# A helical minibinder against a bacterial CheW-like domain

An arginine projecting from a strand marked the binding site on the target, a bacterial CheW-like domain-containing protein, and placed a positive charge beside a group of nonpolar side chains. All structures and binding outcomes described here were predicted from modelled interfaces rather than measured.

Target sequence: MKMLFNKIYLLLKFDDRYLLLPQSDIELVETTSAFSRYELEEVMTFNLNKDLLIQPNSKKSNYIVLFKVELIALLCEEVENIKCEEIDVQELSSVMKLSKSPVTHLAIYKDQIACVSNSKALVKYLLEL

Starting minibinder, 72 residues: NEEEAEMKEFMAIIEEAKEVGDPELDELLDELEEALEEYENDPDDEEIKLKLFFAVLDIAEALIRVRRRENQ

Predicted starting complex, target first:
């Protein structure tokens, strides 16, 4: 039985890692150059490495993904819309016992393992709540 | 306990990877050994736990690729 309840996900690529987020959690996706035109001065942007750890120096990334619920955004190299039917959710329940991990599920997409998360889990993780 | 169950899952993946003998898996197993040493020295560090989780995930992903080739 699939554990994904949303119809469309964004697949974010950064540093050879893939992260799946519900499209419904996302306010906008823009190129980093175009984003400056939105004049959103108080947006916190985060750059993540392959282990989902915050990197202090941002690599030049092509896209910014802004959450609806907070003025928080992720930088990433690539972003793609994926229908839930294209994703094979895996149950690794013991892996989910890492108390501060933002990962809620693992999924297989085209022979790759992607981490599934959501804006609530990521905000808690990124702000160390 | 939950940590004991988690270690059993990790060990099963690791044992499978060792039996394959693939150069990519061998390199990933070396990286995992380093992550395990860090974990043993500081098992309550959340960043170290996350690095260990992803070291195992990398092996699981590589195993998927190997099995795909064998089933062609």
């Amino acid at each position: 039985m699939k554990m994904l309840f949303n119809k469309i996900y964004l697949l974010l690529k950064f540093d050879d890692r893939y992260l799946l987020l519900p499209q419904s959690d996302i306010e906008l996706v823009e190129t980093t150059s175009a984003f400056s035109r939105y004049e959103l001065e108080e947006v916190m942007t985060f750059n993540l490495n392959k282990d989902l750890l915050i990197q202090p120096n941002s690599k030049k990334s092509n896209y910014i993904v802004l959450f609806k619920v907070e003025l928080i955004a992720l930088l990433c190299e690539e972003v793609e819309n994926i229908k839930c039917e294209e994703i094979d959710v895996q149950e690794l329940s013991s892996v989910m016992k890492l108390s501060k991990s933002p990962v809620t599920h693992l999924a297989i997409y085209k022979d790759q393992i992607a981490c599934v998360s959501n804006s609530k889990a990521l905000v808690k993780y990124l702000l160390e709540l | 306990n939950e940590e004991e169950a988690e270690m059993k899952e990790f060990m099963a993946i690791i044992e499978e990877a060792k039996e394959v003998g693939d150069p990519e898996l061998d390199e990933l197993l070396d990286e995992l050994e380093e992550a395990l040493e860090e974990y043993e020295n500081d098992p309550d560090d959340e960043e170290i736990k996350l690095k260990l989780f992803f070291a195992v995930l990398d092996i699981a992903e590589a195993l998927i690729r190997v099995r795909r080739r064998e089933n062609q």

The binder lay against the site mainly through helix 3. Its D58 formed a salt bridge with that arginine, target R17, and its R68 formed another with target D111, while binder L50, F53, F54, L57 and I64 supplied a nonpolar face. Each new design was made from, and compared with, the best so far, termed the working design.

## The strand edge and the nonpolar face

The E61Q variant was predicted to bind the target better. The glutamate had hydrogen-bonded to the backbone of target I113; glutamine kept that bond and added others to target Q112 and the backbone of D111. An amide can donate hydrogen bonds as well as accept them, and probably suited this acidic neighbourhood better than a carboxylate. E61Q was carried forward.

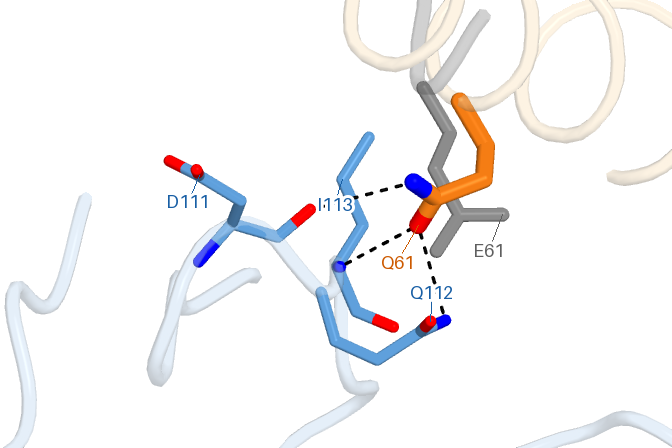
E61Q beside target D111, Q112 and I113, with the old side chain gray, the new one orange and target residues blue. Only one of the repeated predictions is pictured each time, with dashes for its possible hydrogen bonds; only those that persist from model to model count as bonds in the text.

The F54R+L57E+R68H substitutions greatly reduced predicted affinity. Binder F54 had rested on target R17, D51, L52 and C115, binder L57 on target L106 and I113, and binder R68 had paired with target D111. No reliable placement of the binder emerged. Charging the nonpolar face was a plausible cause, although the individual effects could not be separated.

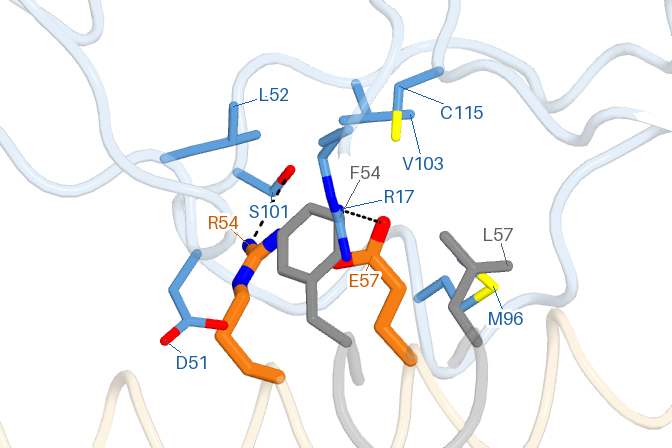
F54R+L57E with target R17, D51, L52 and C115.

In terms of modelled binding, L50M was neither a gain nor a loss. Methionine retained the leucine's contacts with target L98 and S101 and exchanged target Y125 for L52 and L53. One nonpolar arrangement apparently served as well as the other, and the working design kept leucine.

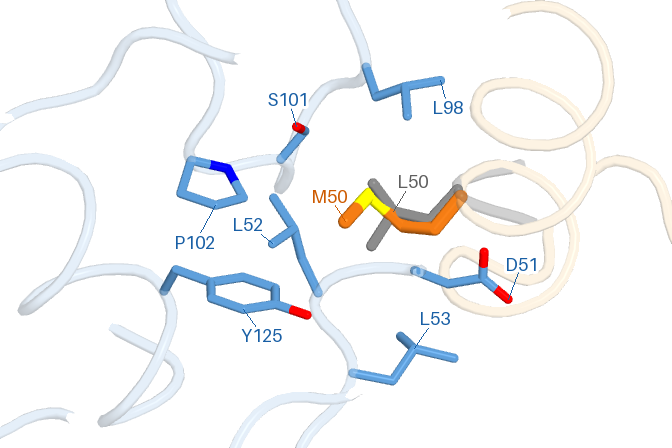
L50M among target L52, L53, L98, S101 and Y125.

As for Q61A, the binder was expected to bind far worse. Alanine still touched target I113 but made none of the glutamine's hydrogen bonds, and binder F10 and F53 lost contact with target M96 and L98, respectively. The amide therefore appeared to help anchor the helix at the strand edge.

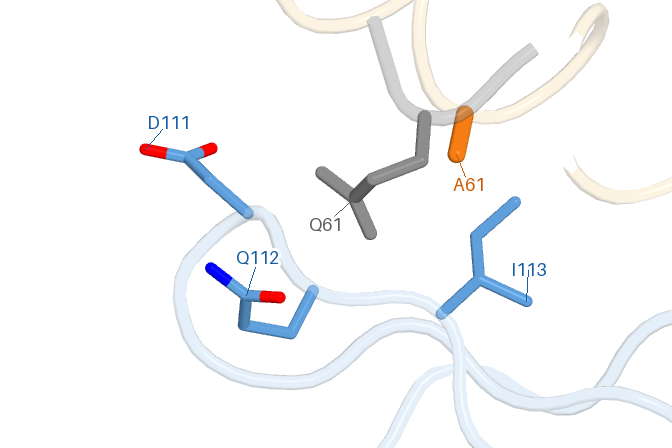
Q61A beside target D111, Q112 and I113.

## The helix 1 flank and the length of helix 3

The E6T variant was computed to bind about as well as the working design and was not retained. Glutamate had touched target V95 and M96 and bonded to the K97 backbone. Threonine instead bonded to the backbone of target S94 and lay against L98, suggesting that this flank accepted alternative contacts.

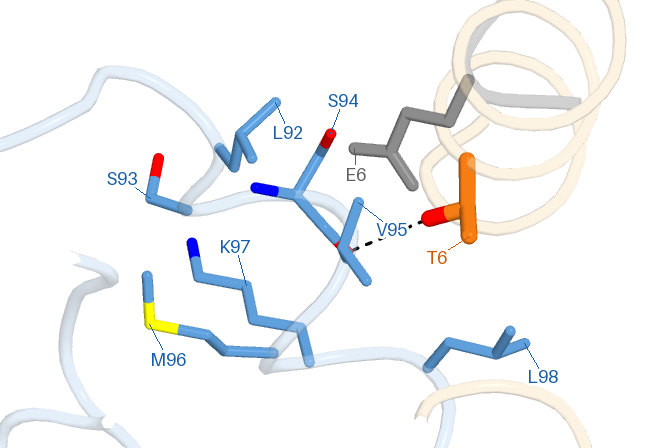
E6T alongside the target segment from L92 to L98.

The Q61I substitution reduced predicted affinity. Like alanine, isoleucine kept contact with target I113 but gave up the hydrogen bonds to target D111, Q112 and I113. Its larger nonpolar surface may have softened the loss, but did not replace the amide.

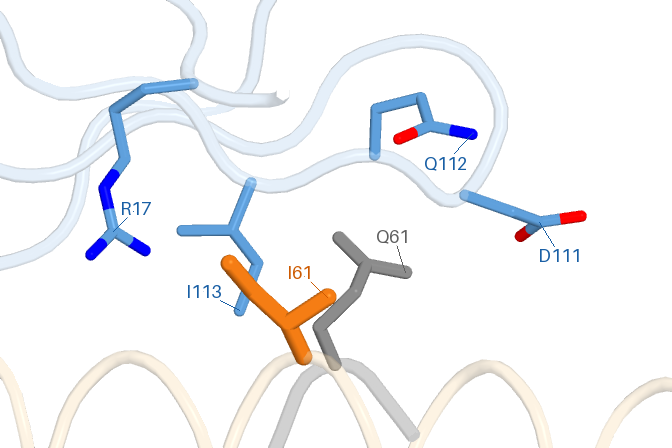
Q61I with target R17, D111, Q112 and I113.

For predicted binding, K49Q was neither an advance nor a setback, and lysine stayed. Both side chains lay against target L98, so the charge seemed to matter little. Elsewhere, binder E6 gained hydrogen bonds to target S94, while binder F53 lost contact with target L98 and L106.

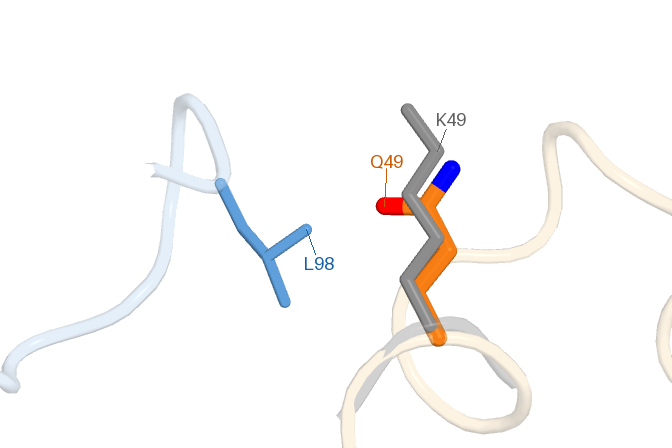
K49Q next to target L98.

## The surface around target M96 and the adjoining loop

With L50M+A60Y, the binder ended up with better predicted binding. Alanine had only grazed target I113, whereas tyrosine lay against target M96 and hydrogen-bonded to S93. The binder shifted, and its M50 met target L52, L53, S99, S101 and Y125. Because L50M alone had been neutral, the gain probably depended on the tyrosine, whose ring and hydroxyl suited a mixed surface. Both substitutions entered the working design.

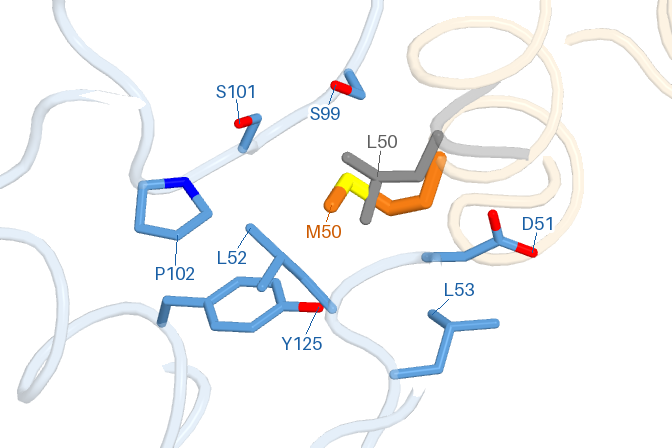
L50M among target L52, L53, S99, S101 and Y125.

The Y39F+E46K variant bound about equally well in the prediction and was set aside. Binder residue 39 touched target L98 with or without its hydroxyl. Binder residue 46 transferred its packing and backbone hydrogen bond from target K100 to Y125, apparently an even exchange.

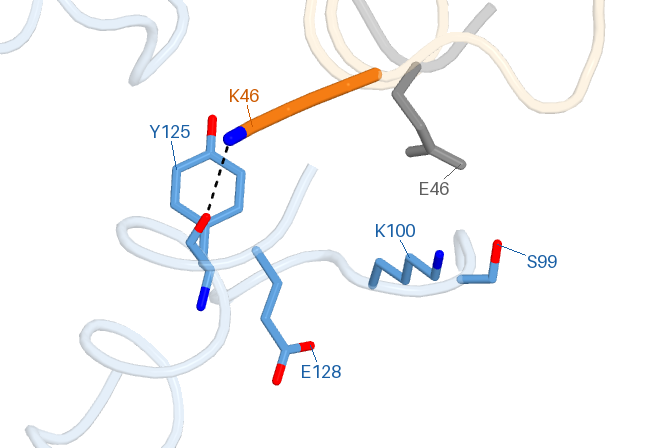
E46K with target S99, K100, Y125 and E128.

The F53I substitution lowered the computed affinity. Phenylalanine had reached target L92, M96, S101 and V103; isoleucine met target V95 and L98 instead, and binder V56 lost contact with target M96. The shorter, branched side chain probably could not fill the space occupied by the ring.

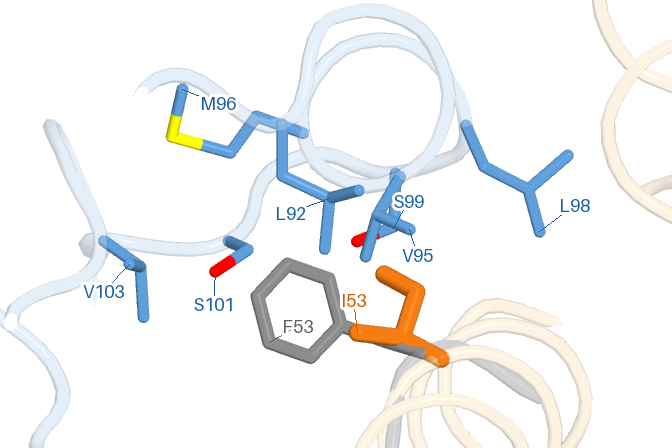
F53I among target L92, V95, M96, L98 and V103.

In terms of predicted binding, K49N+L57M+Y60N was a step backward. Binder residue 49 moved from target L98 and S99 to K100, while methionine preserved the leucine's contacts and added target C115. Binder N60 lost the bond to target S93 and scarcely reached M96. Removal of the tyrosine was a likely contributor, though it was not tested alone.

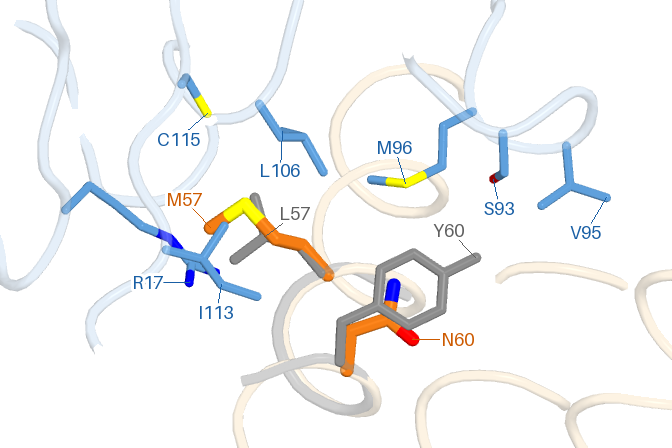
L57M+Y60N with target S93, M96, I113 and C115.

## The centre of the interface and its rim

As for E47Y+L57E, the binder was predicted to bind far worse. Binder E47 had touched target L53, and binder L57 had lain against target M96 and I113; the new complex was too uncertain for contacts to be assigned. Both designs containing L57E had behaved this way, suggesting, without isolating the effect, that a carboxylate was poorly suited to this nonpolar patch.

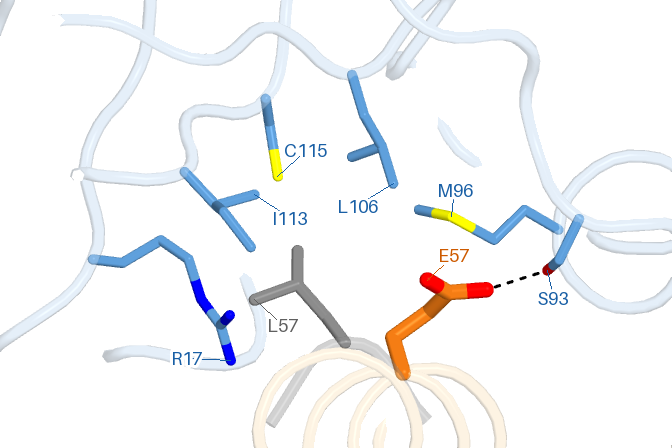
L57E with target R17, M96, L106 and I113.

The F54Q+I64L variant was modelled as binding much more weakly. Glutamine hydrogen-bonded to target R17 and the D51 backbone but gave up the ring's contacts with target L52 and C115. Leucine kept the isoleucine's contacts with target I108, D111 and I113 and added Q112. Helix 1 also lost contacts with target V95 and L98, and the new bonds apparently did not offset these changes.

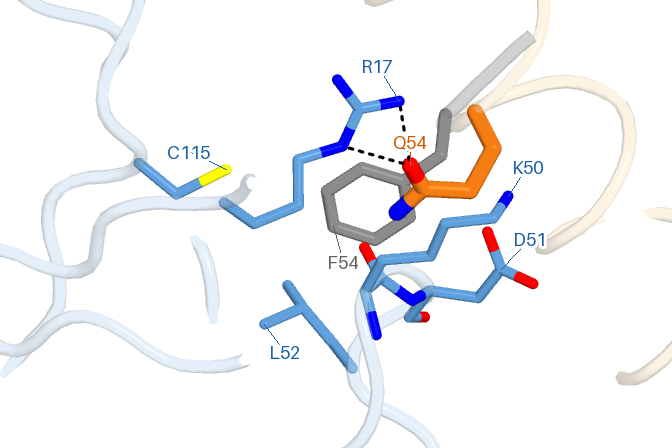
F54Q beside target R17, D51, L52 and C115.

The E6L+E47R substitutions were neutral with respect to predicted affinity and were not kept. Leucine added target V95 to the existing contact with L98, while arginine only brushed target L53, against which glutamate had rested. These rim positions seemed tolerant of changes in charge.

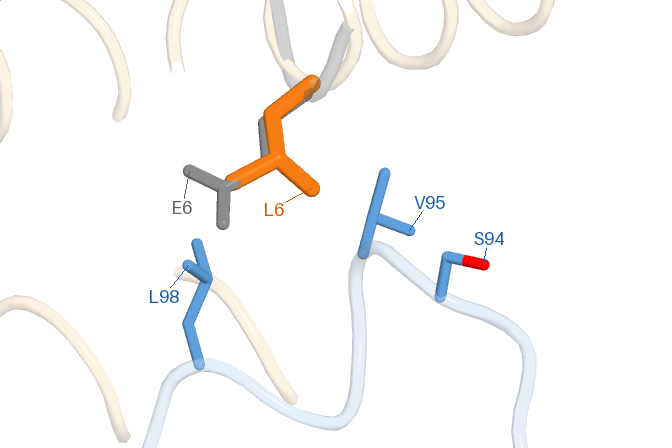
E6L near target S94, V95 and L98.

In computed binding, E9Q+F54Y+V56A was a large step backward. Binder residue 9 lost its hold on target S94 and V95, and residue 56 its packing against target V95 and M96. Tyrosine stayed on target D51 and L52 but left R17 and C115. Any of these losses could have contributed.

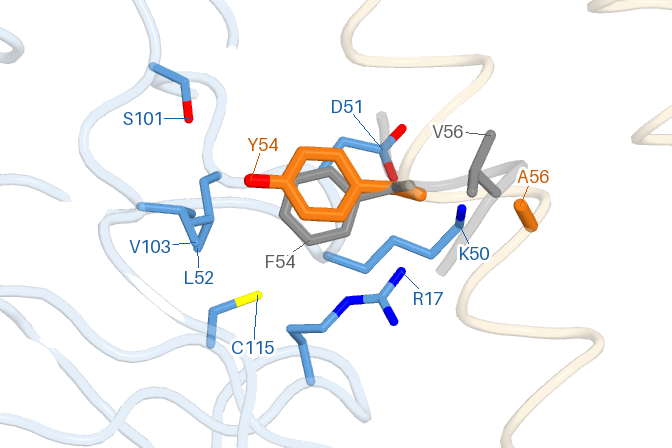
F54Y+V56A with target R17, D51, L52 and C115.

With K51L+L52Y, the binder was expected to bind about as well as before, so the working design stood. Binder residue 51 remained at the margin of the interface. The new tyrosine lay against target L98, which leucine had hardly reached, and bonded to the backbone of target V95. The contacts did not explain why this brought no gain.

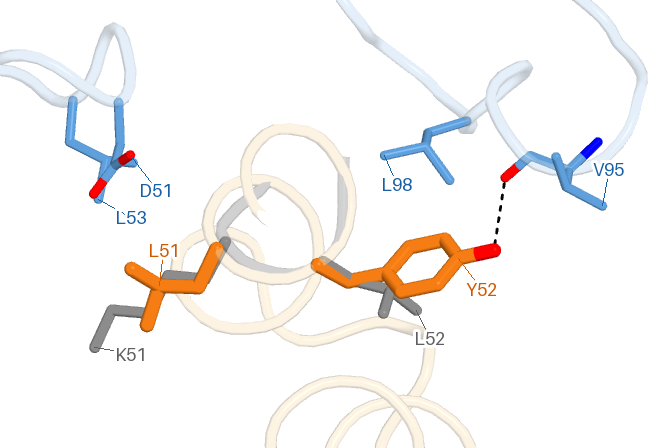
K51L+L52Y with target D51, L53, V95 and L98.

## The patch around target R17 and D51

The M50K+F54I variant was predicted to bind much like the working design and was not adopted. Lysine gave up nearly all of the methionine's packing, including that against target L52, S101 and Y125, and isoleucine retained only target D51 among the ring's partners. Binder E6 gained a salt bridge with target K97, but the contacts did not readily explain how so much lost packing was tolerated.

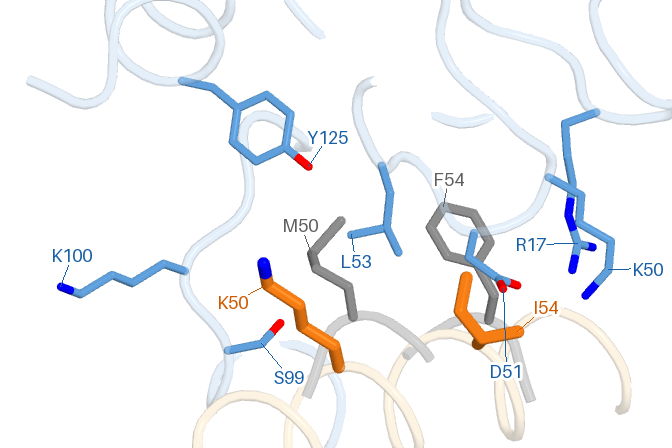
M50K+F54I with target R17, D51, L53, S99 and Y125.

The K49Q+F54S+I64L substitutions enhanced predicted affinity. Serine replaced most of the ring's packing with hydrogen bonds to target R17 and D51, and its backbone also bonded to that arginine. Where lysine had simply rested on the target loop, glutamine bonded to target S99 and the backbones of S99 and K100. Leucine kept target D111 and I113 but lost I108.

A small polar residue may have suited the charged patch better than the longer glutamine tried there. However, K49Q had been neutral only in an earlier background, and I64L was never tested alone, so no single substitution could be credited. All three were carried forward.

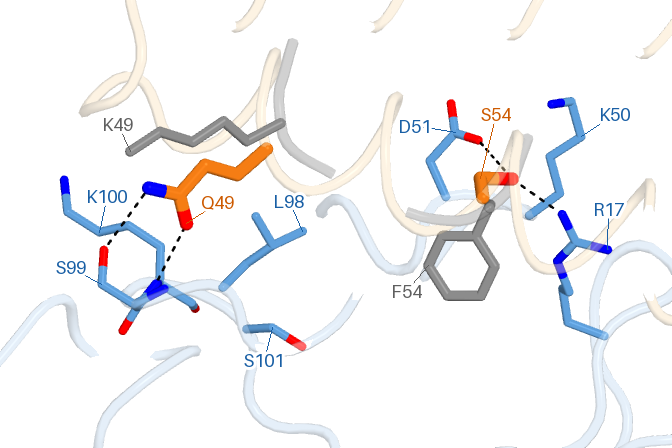
K49Q+F54S with target R17, D51, L98, S99 and K100.

## The interface as a whole

The best design was K49Q+L50M+F54S+A60Y+E61Q+I64L. It had a confidently modelled interface and was predicted to bind far better than the starting binder.

Final sequence: NEEEAEMKEFMAIIEEAKEVGDPELDELLDELEEALEEYENDPDDEEIQMKLFSAVLDIYQALLRVRRRENQ

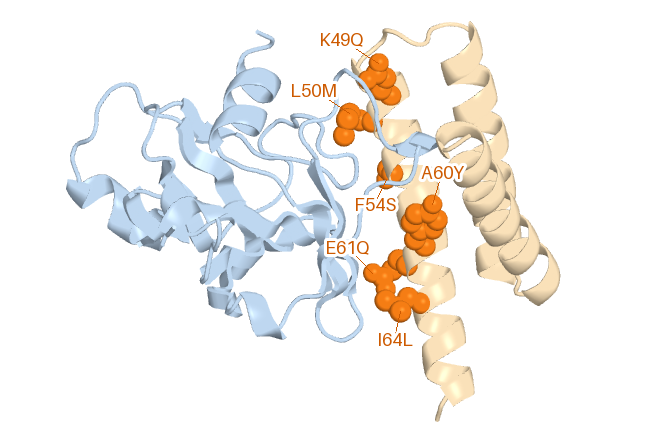
The final complex, with the target pale blue, the binder pale orange and the side chains that differ from the start as orange spheres.

The predictions favoured a helix with a nonpolar centre and well-placed hydrogen bonds around it. The clearest preferences on the binder were glutamine at 61, bonding to the backbone of target D111 and I113, and phenylalanine at 53, against target M96 and V103. Tyrosine at 60, spanning target S93 and M96, was also well supported, whereas the case for nonpolar residues at 56 and 57 rested on combined substitutions. The salt bridges from binder D58 and R68 to target R17 and D111 were present at both start and finish but were not tested individually.

Binder position 54 depended on context: serine was favoured alongside Q49 and L64, isoleucine was tolerated alongside K50, and arginine, glutamine and tyrosine appeared only in designs predicted to be far weaker. Binder positions 6, 46, 47 and 50 accepted varied chemistry. The predictions argued against replacing the amide at 61 with an aliphatic side chain, exchanging the rings at 53 or 60 for smaller groups, and placing a negative charge at 57.